# Fitting a nanobody to a flagellar FlbD protein

The target is a flagellar FlbD family protein from Entomospira, or possibly one domain of it. Its binding site spans a helical face, a neighboring strand and the chain's tail.

Target sequence: MIKLTLQGKLKKEFYLNPHMIESIDATGSDVVIQLLSGKSIMVSEDVEAIQMSIIAYRKEIGCFKNEE

Starting nanobody, 126 residues: EVQLQASGGGLVQAGGSLRLSCAASGRSISNYAMAWFRQAPGKEREFVTAITASGGYTSYTDSVKGRFTISRDNAKNTVYLEMNSLKPEDTAVYYCATLGWDSSSSVYRFTDSDYWGQGTQVTVSS

Every structure and binding outcome here is computed, not measured. Numbering runs sequentially along each chain, without an antibody scheme. Mutations are always in the binder, and each candidate is built from and compared with the best design so far, called the reference.

## CDR loops against the helix and strand

Is there any binding benefit from p.Tyr57Phe, p.Phe110Tyr and p.Tyr115Asn?

Prediction: None, the set is a liability. In the reference, binder Tyr57 hydrogen-bonds to target Asp46, binder Phe110 rests against target Ile54, and binder Tyr115 has no steady partner. The mutations remove a bonding hydroxyl and add another at a hydrophobic contact. Either might hurt, but the candidate cannot be placed reliably enough to tell.

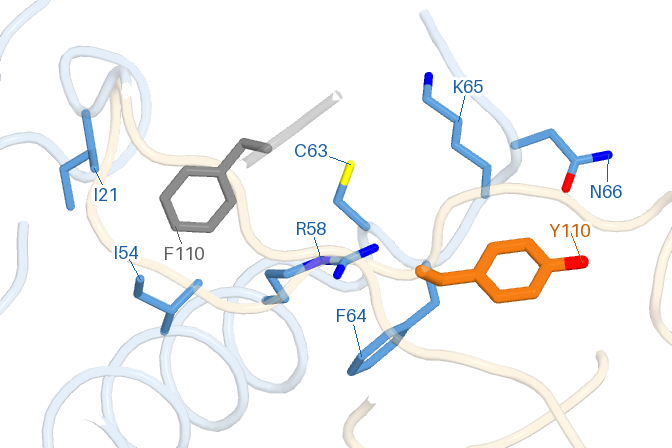
Mutation p.Phe110Tyr overlaid on the reference pose near target Ile54 and Arg58, with the old side chain gray, the new one orange and target residues blue. In every panel, a dashed line is a polar contact in that particular model; the text counts only contacts that most of the models share.

Should we expect p.Ala33Gly, p.Ser54Asp and p.Tyr108Lys to boost binding?

Prediction: No, expect a decline. Binder Ala33 originally touches target Gln51, while binder Ser54 hydrogen-bonds to target Glu48. Binder Tyr108 pairs backbones with target Ile24 and leans on target Val47. The new pose is uncertain, though repulsion between the added aspartate and target Glu48 is one plausible cost.

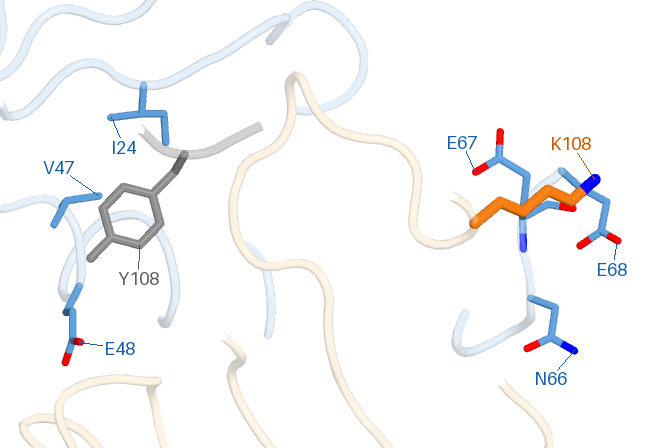
Mutation p.Tyr108Lys overlaid on the reference pose near target Ile24 and Val47.

Does the candidate with p.Ala33Ile, p.Tyr57Lys and p.Ser113Glu outperform the reference?

Prediction: Yes, it does, and all three mutations carry forward. In CDR1, Ile33 keeps target Gln51 and also reaches Ile54 and Ile55. In CDR2, Lys57 gives up the bond to target Asp46 but stays against Glu48 and Met52. Binder position 113 loses touch with target Glu67. Fuller hydrophobic packing and a positive charge near an acid may both help, though neither is tested alone.

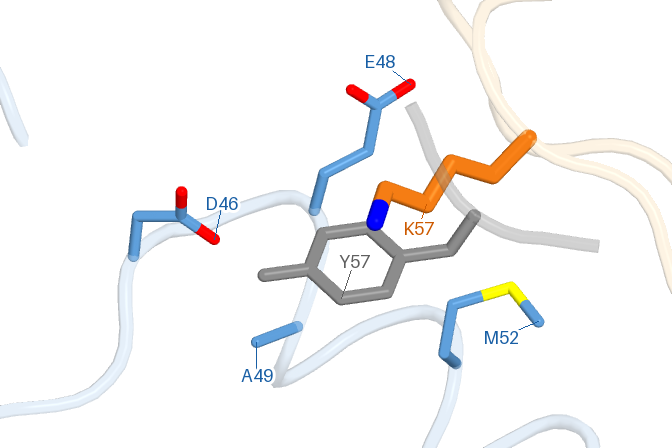
Mutation p.Tyr57Lys with target Asp46, Glu48, Ala49 and Met52.

True or false: p.Tyr108Arg would outperform the reference.

Prediction: False, it would underperform. The tyrosine lies against target Ile24 and Val47 and makes a backbone bond to the former. Arginine yields no dependable pose, perhaps because a charged group suits this hydrophobic patch poorly in the current arrangement.

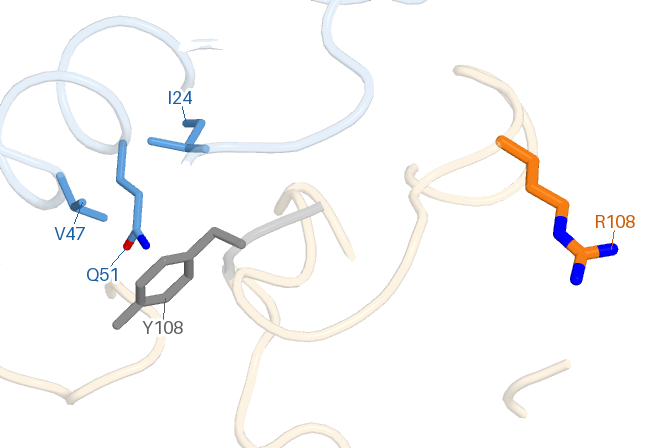
Mutation p.Tyr108Arg overlaid on the reference pose near target Ile24, Val47 and Gln51.

Does p.Ile51Val damage binding?

Prediction: It doesn't; binding is stable, and the reference stays. Both side chains only graze target Ile55, so shortening this CDR2 residue probably removes little of use.

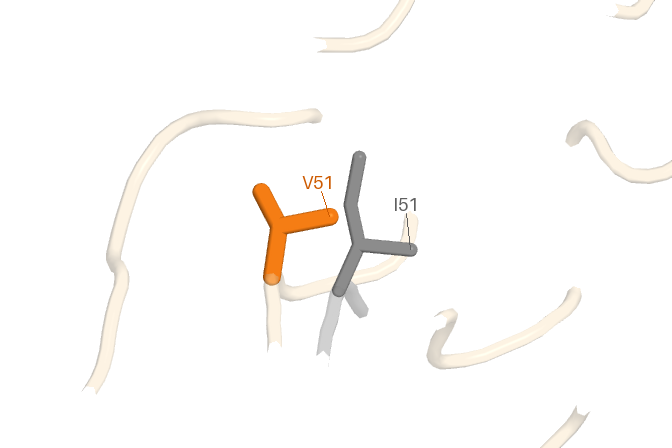
Mutation p.Ile51Val, with no target residue close enough to draw.

Does p.Thr52Leu bring any benefit?

Prediction: None, it weakens binding. The CDR2 threonine hydrogen-bonds to target Glu48 and nestles against Glu48, Gln51 and Met52. Leucine is bulkier and has no hydroxyl, a likely mismatch, although its own contacts remain unresolved.

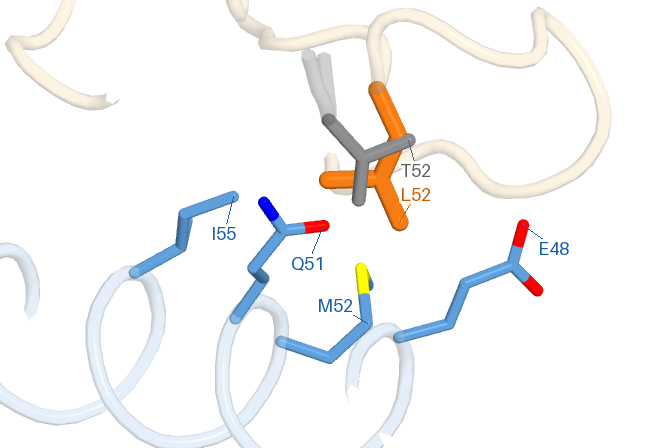
Mutation p.Thr52Leu with target Glu48, Gln51 and Met52.

Should we expect a boost from p.Tyr108Gly?

Prediction: No, expect no change, so the reference stands. Glycine loses the ring's packing against target Ile24 and Val47 but preserves the backbone bond. Binder Arg45 also gains contact with target Cys63. The ring appears dispensable, since pairing with a strand needs only main-chain atoms.

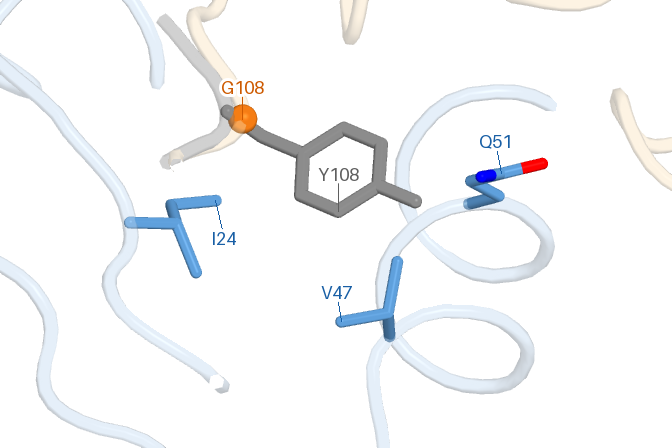
Mutation p.Tyr108Gly with target Ile24, Val47 and Gln51.

Does combining p.Thr52Ser, p.Gly56Tyr and p.Leu99Gln beat the reference?

Prediction: No, it underperforms by a wide margin. In the reference, binder Thr52 bonds to target Glu48, binder Gly56 skims that same residue, and binder Leu99 meets target Arg58. Losing threonine's methyl, crowding the loop or making position 99 polar could each contribute. Without a trustworthy pose, the cause stays open.

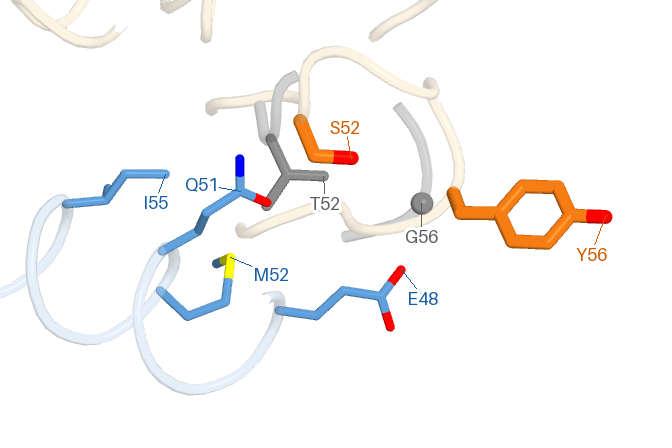
Mutations p.Thr52Ser and p.Gly56Tyr with target Glu48, Gln51 and Met52.

True or false: p.Thr52Asn, p.Ser54Gly and p.Lys57Ser together would improve on the reference.

Prediction: False, they would do far worse. All three original residues contact target Glu48, the threonine and serine through hydrogen bonds. The replacements cannot be positioned with confidence, but disturbing so many partners of one carboxylate plausibly explains the drop.

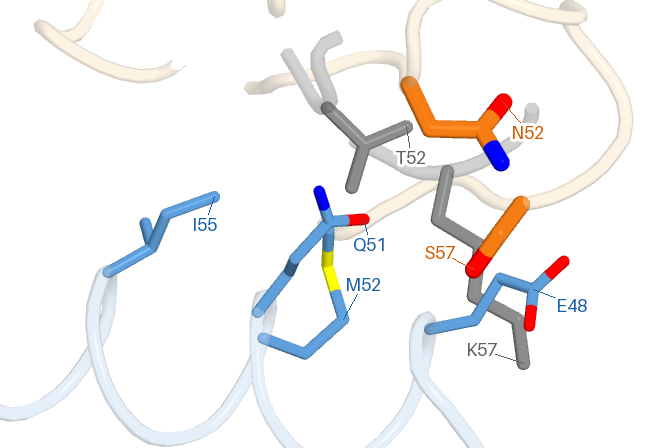
Mutations p.Thr52Asn and p.Lys57Ser with target Glu48 and Met52.

## CDR3 and CDR2 across the site

Is p.Tyr108His harmful to binding?

Prediction: It isn't; binding improves, and this becomes the reference. Histidine retains the backbone bond to target Ile24 and the packing against Val47, though it no longer packs against Ile24. Elsewhere, binder Phe37 and Arg45 reach target Cys63, and binder Leu99 reaches target Ile55. The smaller ring may let the wider interface settle.

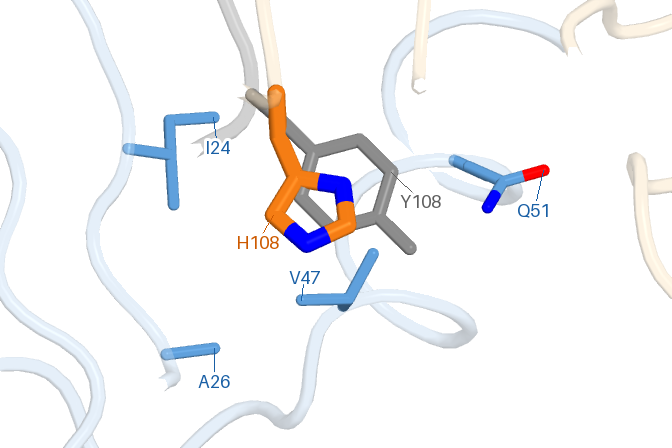
Mutation p.Tyr108His with target Ile24, Ala26 and Val47.

Is anything gained from p.His108Arg, p.Asp112Ala and p.Asp114Leu?

Prediction: Yes, a binding benefit, and all three join the reference. The pose shifts, and binder Arg108 only brushes target Glu22, without the backbone bond to Ile24. Binder Ala112 trades aspartate's hydrogen bond to target His19 for packing against Pro18 and His19, plus a backbone bond to Arg58. Binder Leu114 replaces a salt bridge to target Arg58 with packing against Arg58 and Cys63.

Nonpolar side chains are cheaper to bury than acids, which may outweigh the lost bonds. Arginine, unfavorable alone earlier, may be tolerated because it now sits away from the hydrophobic patch. The credit belongs to the set.

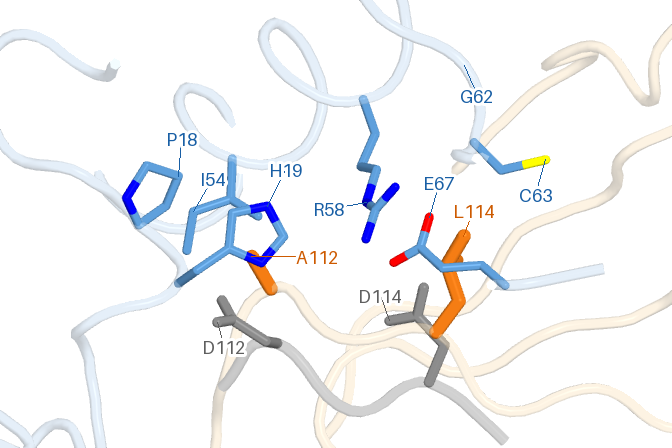
Mutations p.Asp112Ala and p.Asp114Leu near target Pro18, His19, Arg58 and Cys63, with the old binder overlaid on the new pose.

Should we expect p.Thr52Asn alone to boost binding?

Prediction: No, expect a steep decline. Asparagine still hydrogen-bonds to target Glu48 but loses threonine's packing against Glu48 and Met52. The pose moves, and framework packing against target Gly62 and Glu68 disappears. Shape seems to matter here alongside the hydrogen bond.

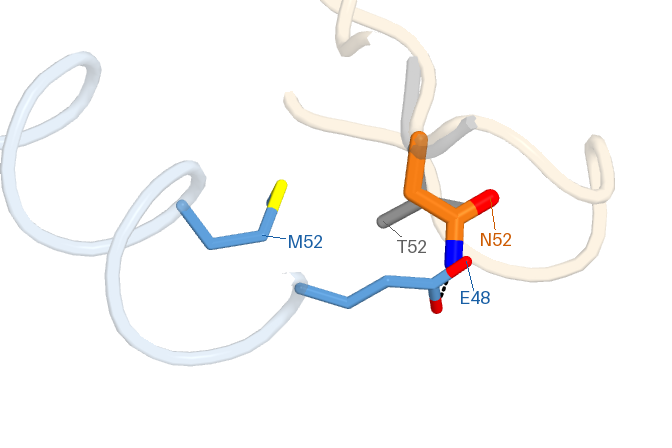
Mutation p.Thr52Asn near target Glu48 and Met52, with the old binder overlaid on the new pose.

## CDR3 along the strand edge

Does p.Thr111Ala outperform the reference?

Prediction: No, they perform alike, and the mutation is left behind. Threonine hardly reaches target Ile21 and Glu22, whereas alanine sits against Ile21 and bonds to its backbone. The contacts do not explain why this brings no gain.

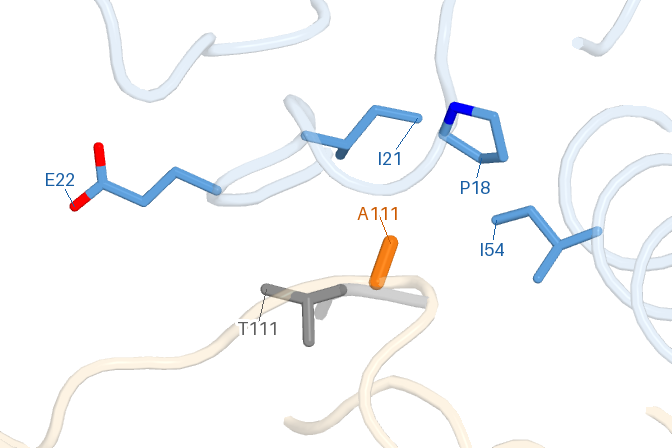
Mutation p.Thr111Ala with target Pro18, Ile21 and Glu22.

True or false: p.Ser104Asp, p.Arg109Phe and p.Thr111Ala would beat the reference.

Prediction: False, the two designs would tie, leaving the reference unchanged. Binder position 104 has no steady contact either way, position 109 stays at the fringe near target Glu22, and the new alanine rests on target Ile21. Binder Phe110 exchanges target Ile24 and Gln51 for Leu36, possibly an even trade.

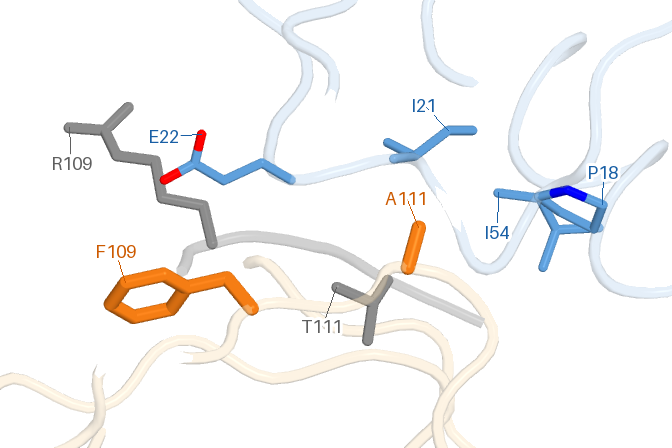
Mutations p.Arg109Phe and p.Thr111Ala near target Ile21 and Glu22, with the old binder overlaid on the new pose.

Does p.Arg109Tyr hurt binding?

Prediction: It doesn't; binding holds steady, and the reference is kept. A glancing contact with target Glu22 becomes a bond between backbones, and binder Ala112 gains another with target Pro18. Such bonds may merely replace ones made to water.

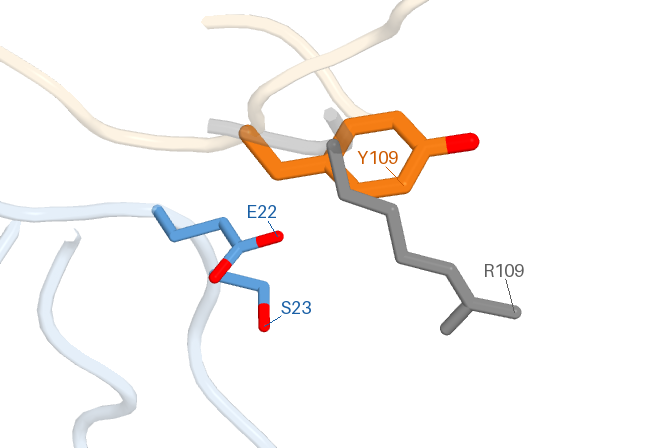
Mutation p.Arg109Tyr with target Glu22 and Ser23.

Any binding benefit from p.Ser104Asp, p.Val107His and p.Arg109Phe?

Prediction: No benefit and no harm, so none is adopted. Binder position 104 still lacks a steady partner. The histidine newly grazes target Glu22 and Ser23, and the phenylalanine, like the arginine before it, only skims the strand. Binder Phe110 and Thr111 add contacts with target Val47 and Glu22 respectively, apparently to little effect.

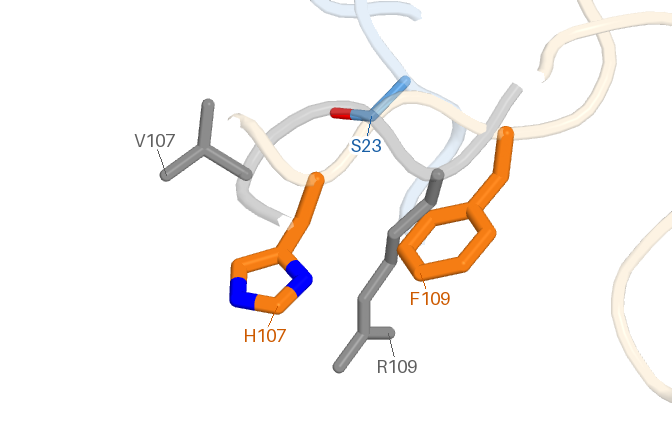
Mutations p.Arg109Phe and p.Val107His with target Ser23.

## The whole interface

The best design carries p.Ala33Ile, p.Tyr57Lys, p.Tyr108Arg, p.Asp112Ala, p.Ser113Glu and p.Asp114Leu. It is predicted to bind far better than the start, with moderate confidence in the modelled interface.

Its sequence: EVQLQASGGGLVQAGGSLRLSCAASGRSISNYIMAWFRQAPGKEREFVTAITASGGKTSYTDSVKGRFTISRDNAKNTVYLEMNSLKPEDTAVYYCATLGWDSSSSVRRFTAELYWGQGTQVTVSS

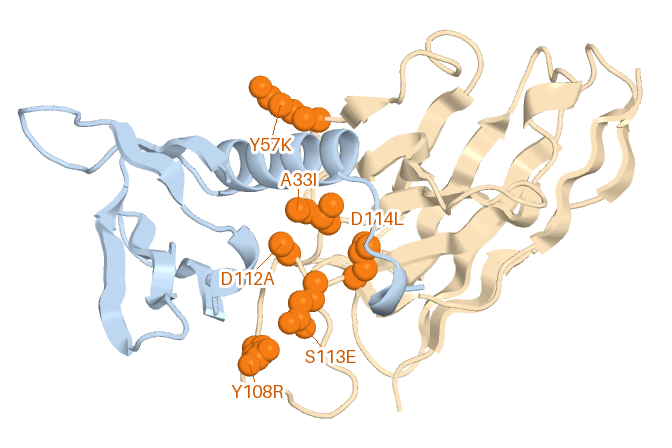
The final complex, with the target pale blue, the binder pale orange and side chains that differ from the start as orange spheres.

What does this target want? Along its helix, the predictions favor hydrophobic cover for target Ile54 and Ile55, supplied by binder Ile33, Phe47, Ala50 and Phe110. Around target Glu48, they favor small hydrogen-bond donors at binder positions 52 and 54, with Lys57 alongside. Binder Thr52 is the clearest preference, since every candidate replacing it fares worse.

Around target Pro18, His19, Arg58 and Cys63, the favored design offers nonpolar Leu99, Ala112 and Leu114, the latter two tested only as part of a set. Framework Phe37, Arg45 and Trp116 hold the target's tail.

The predictions argue against disturbing the cluster around target Glu48, or placing a positive charge at binder position 108 while it faces target Ile24 and Val47. Extra contacts from binder positions 107, 109 and 111 along the strand edge bring no expected gain.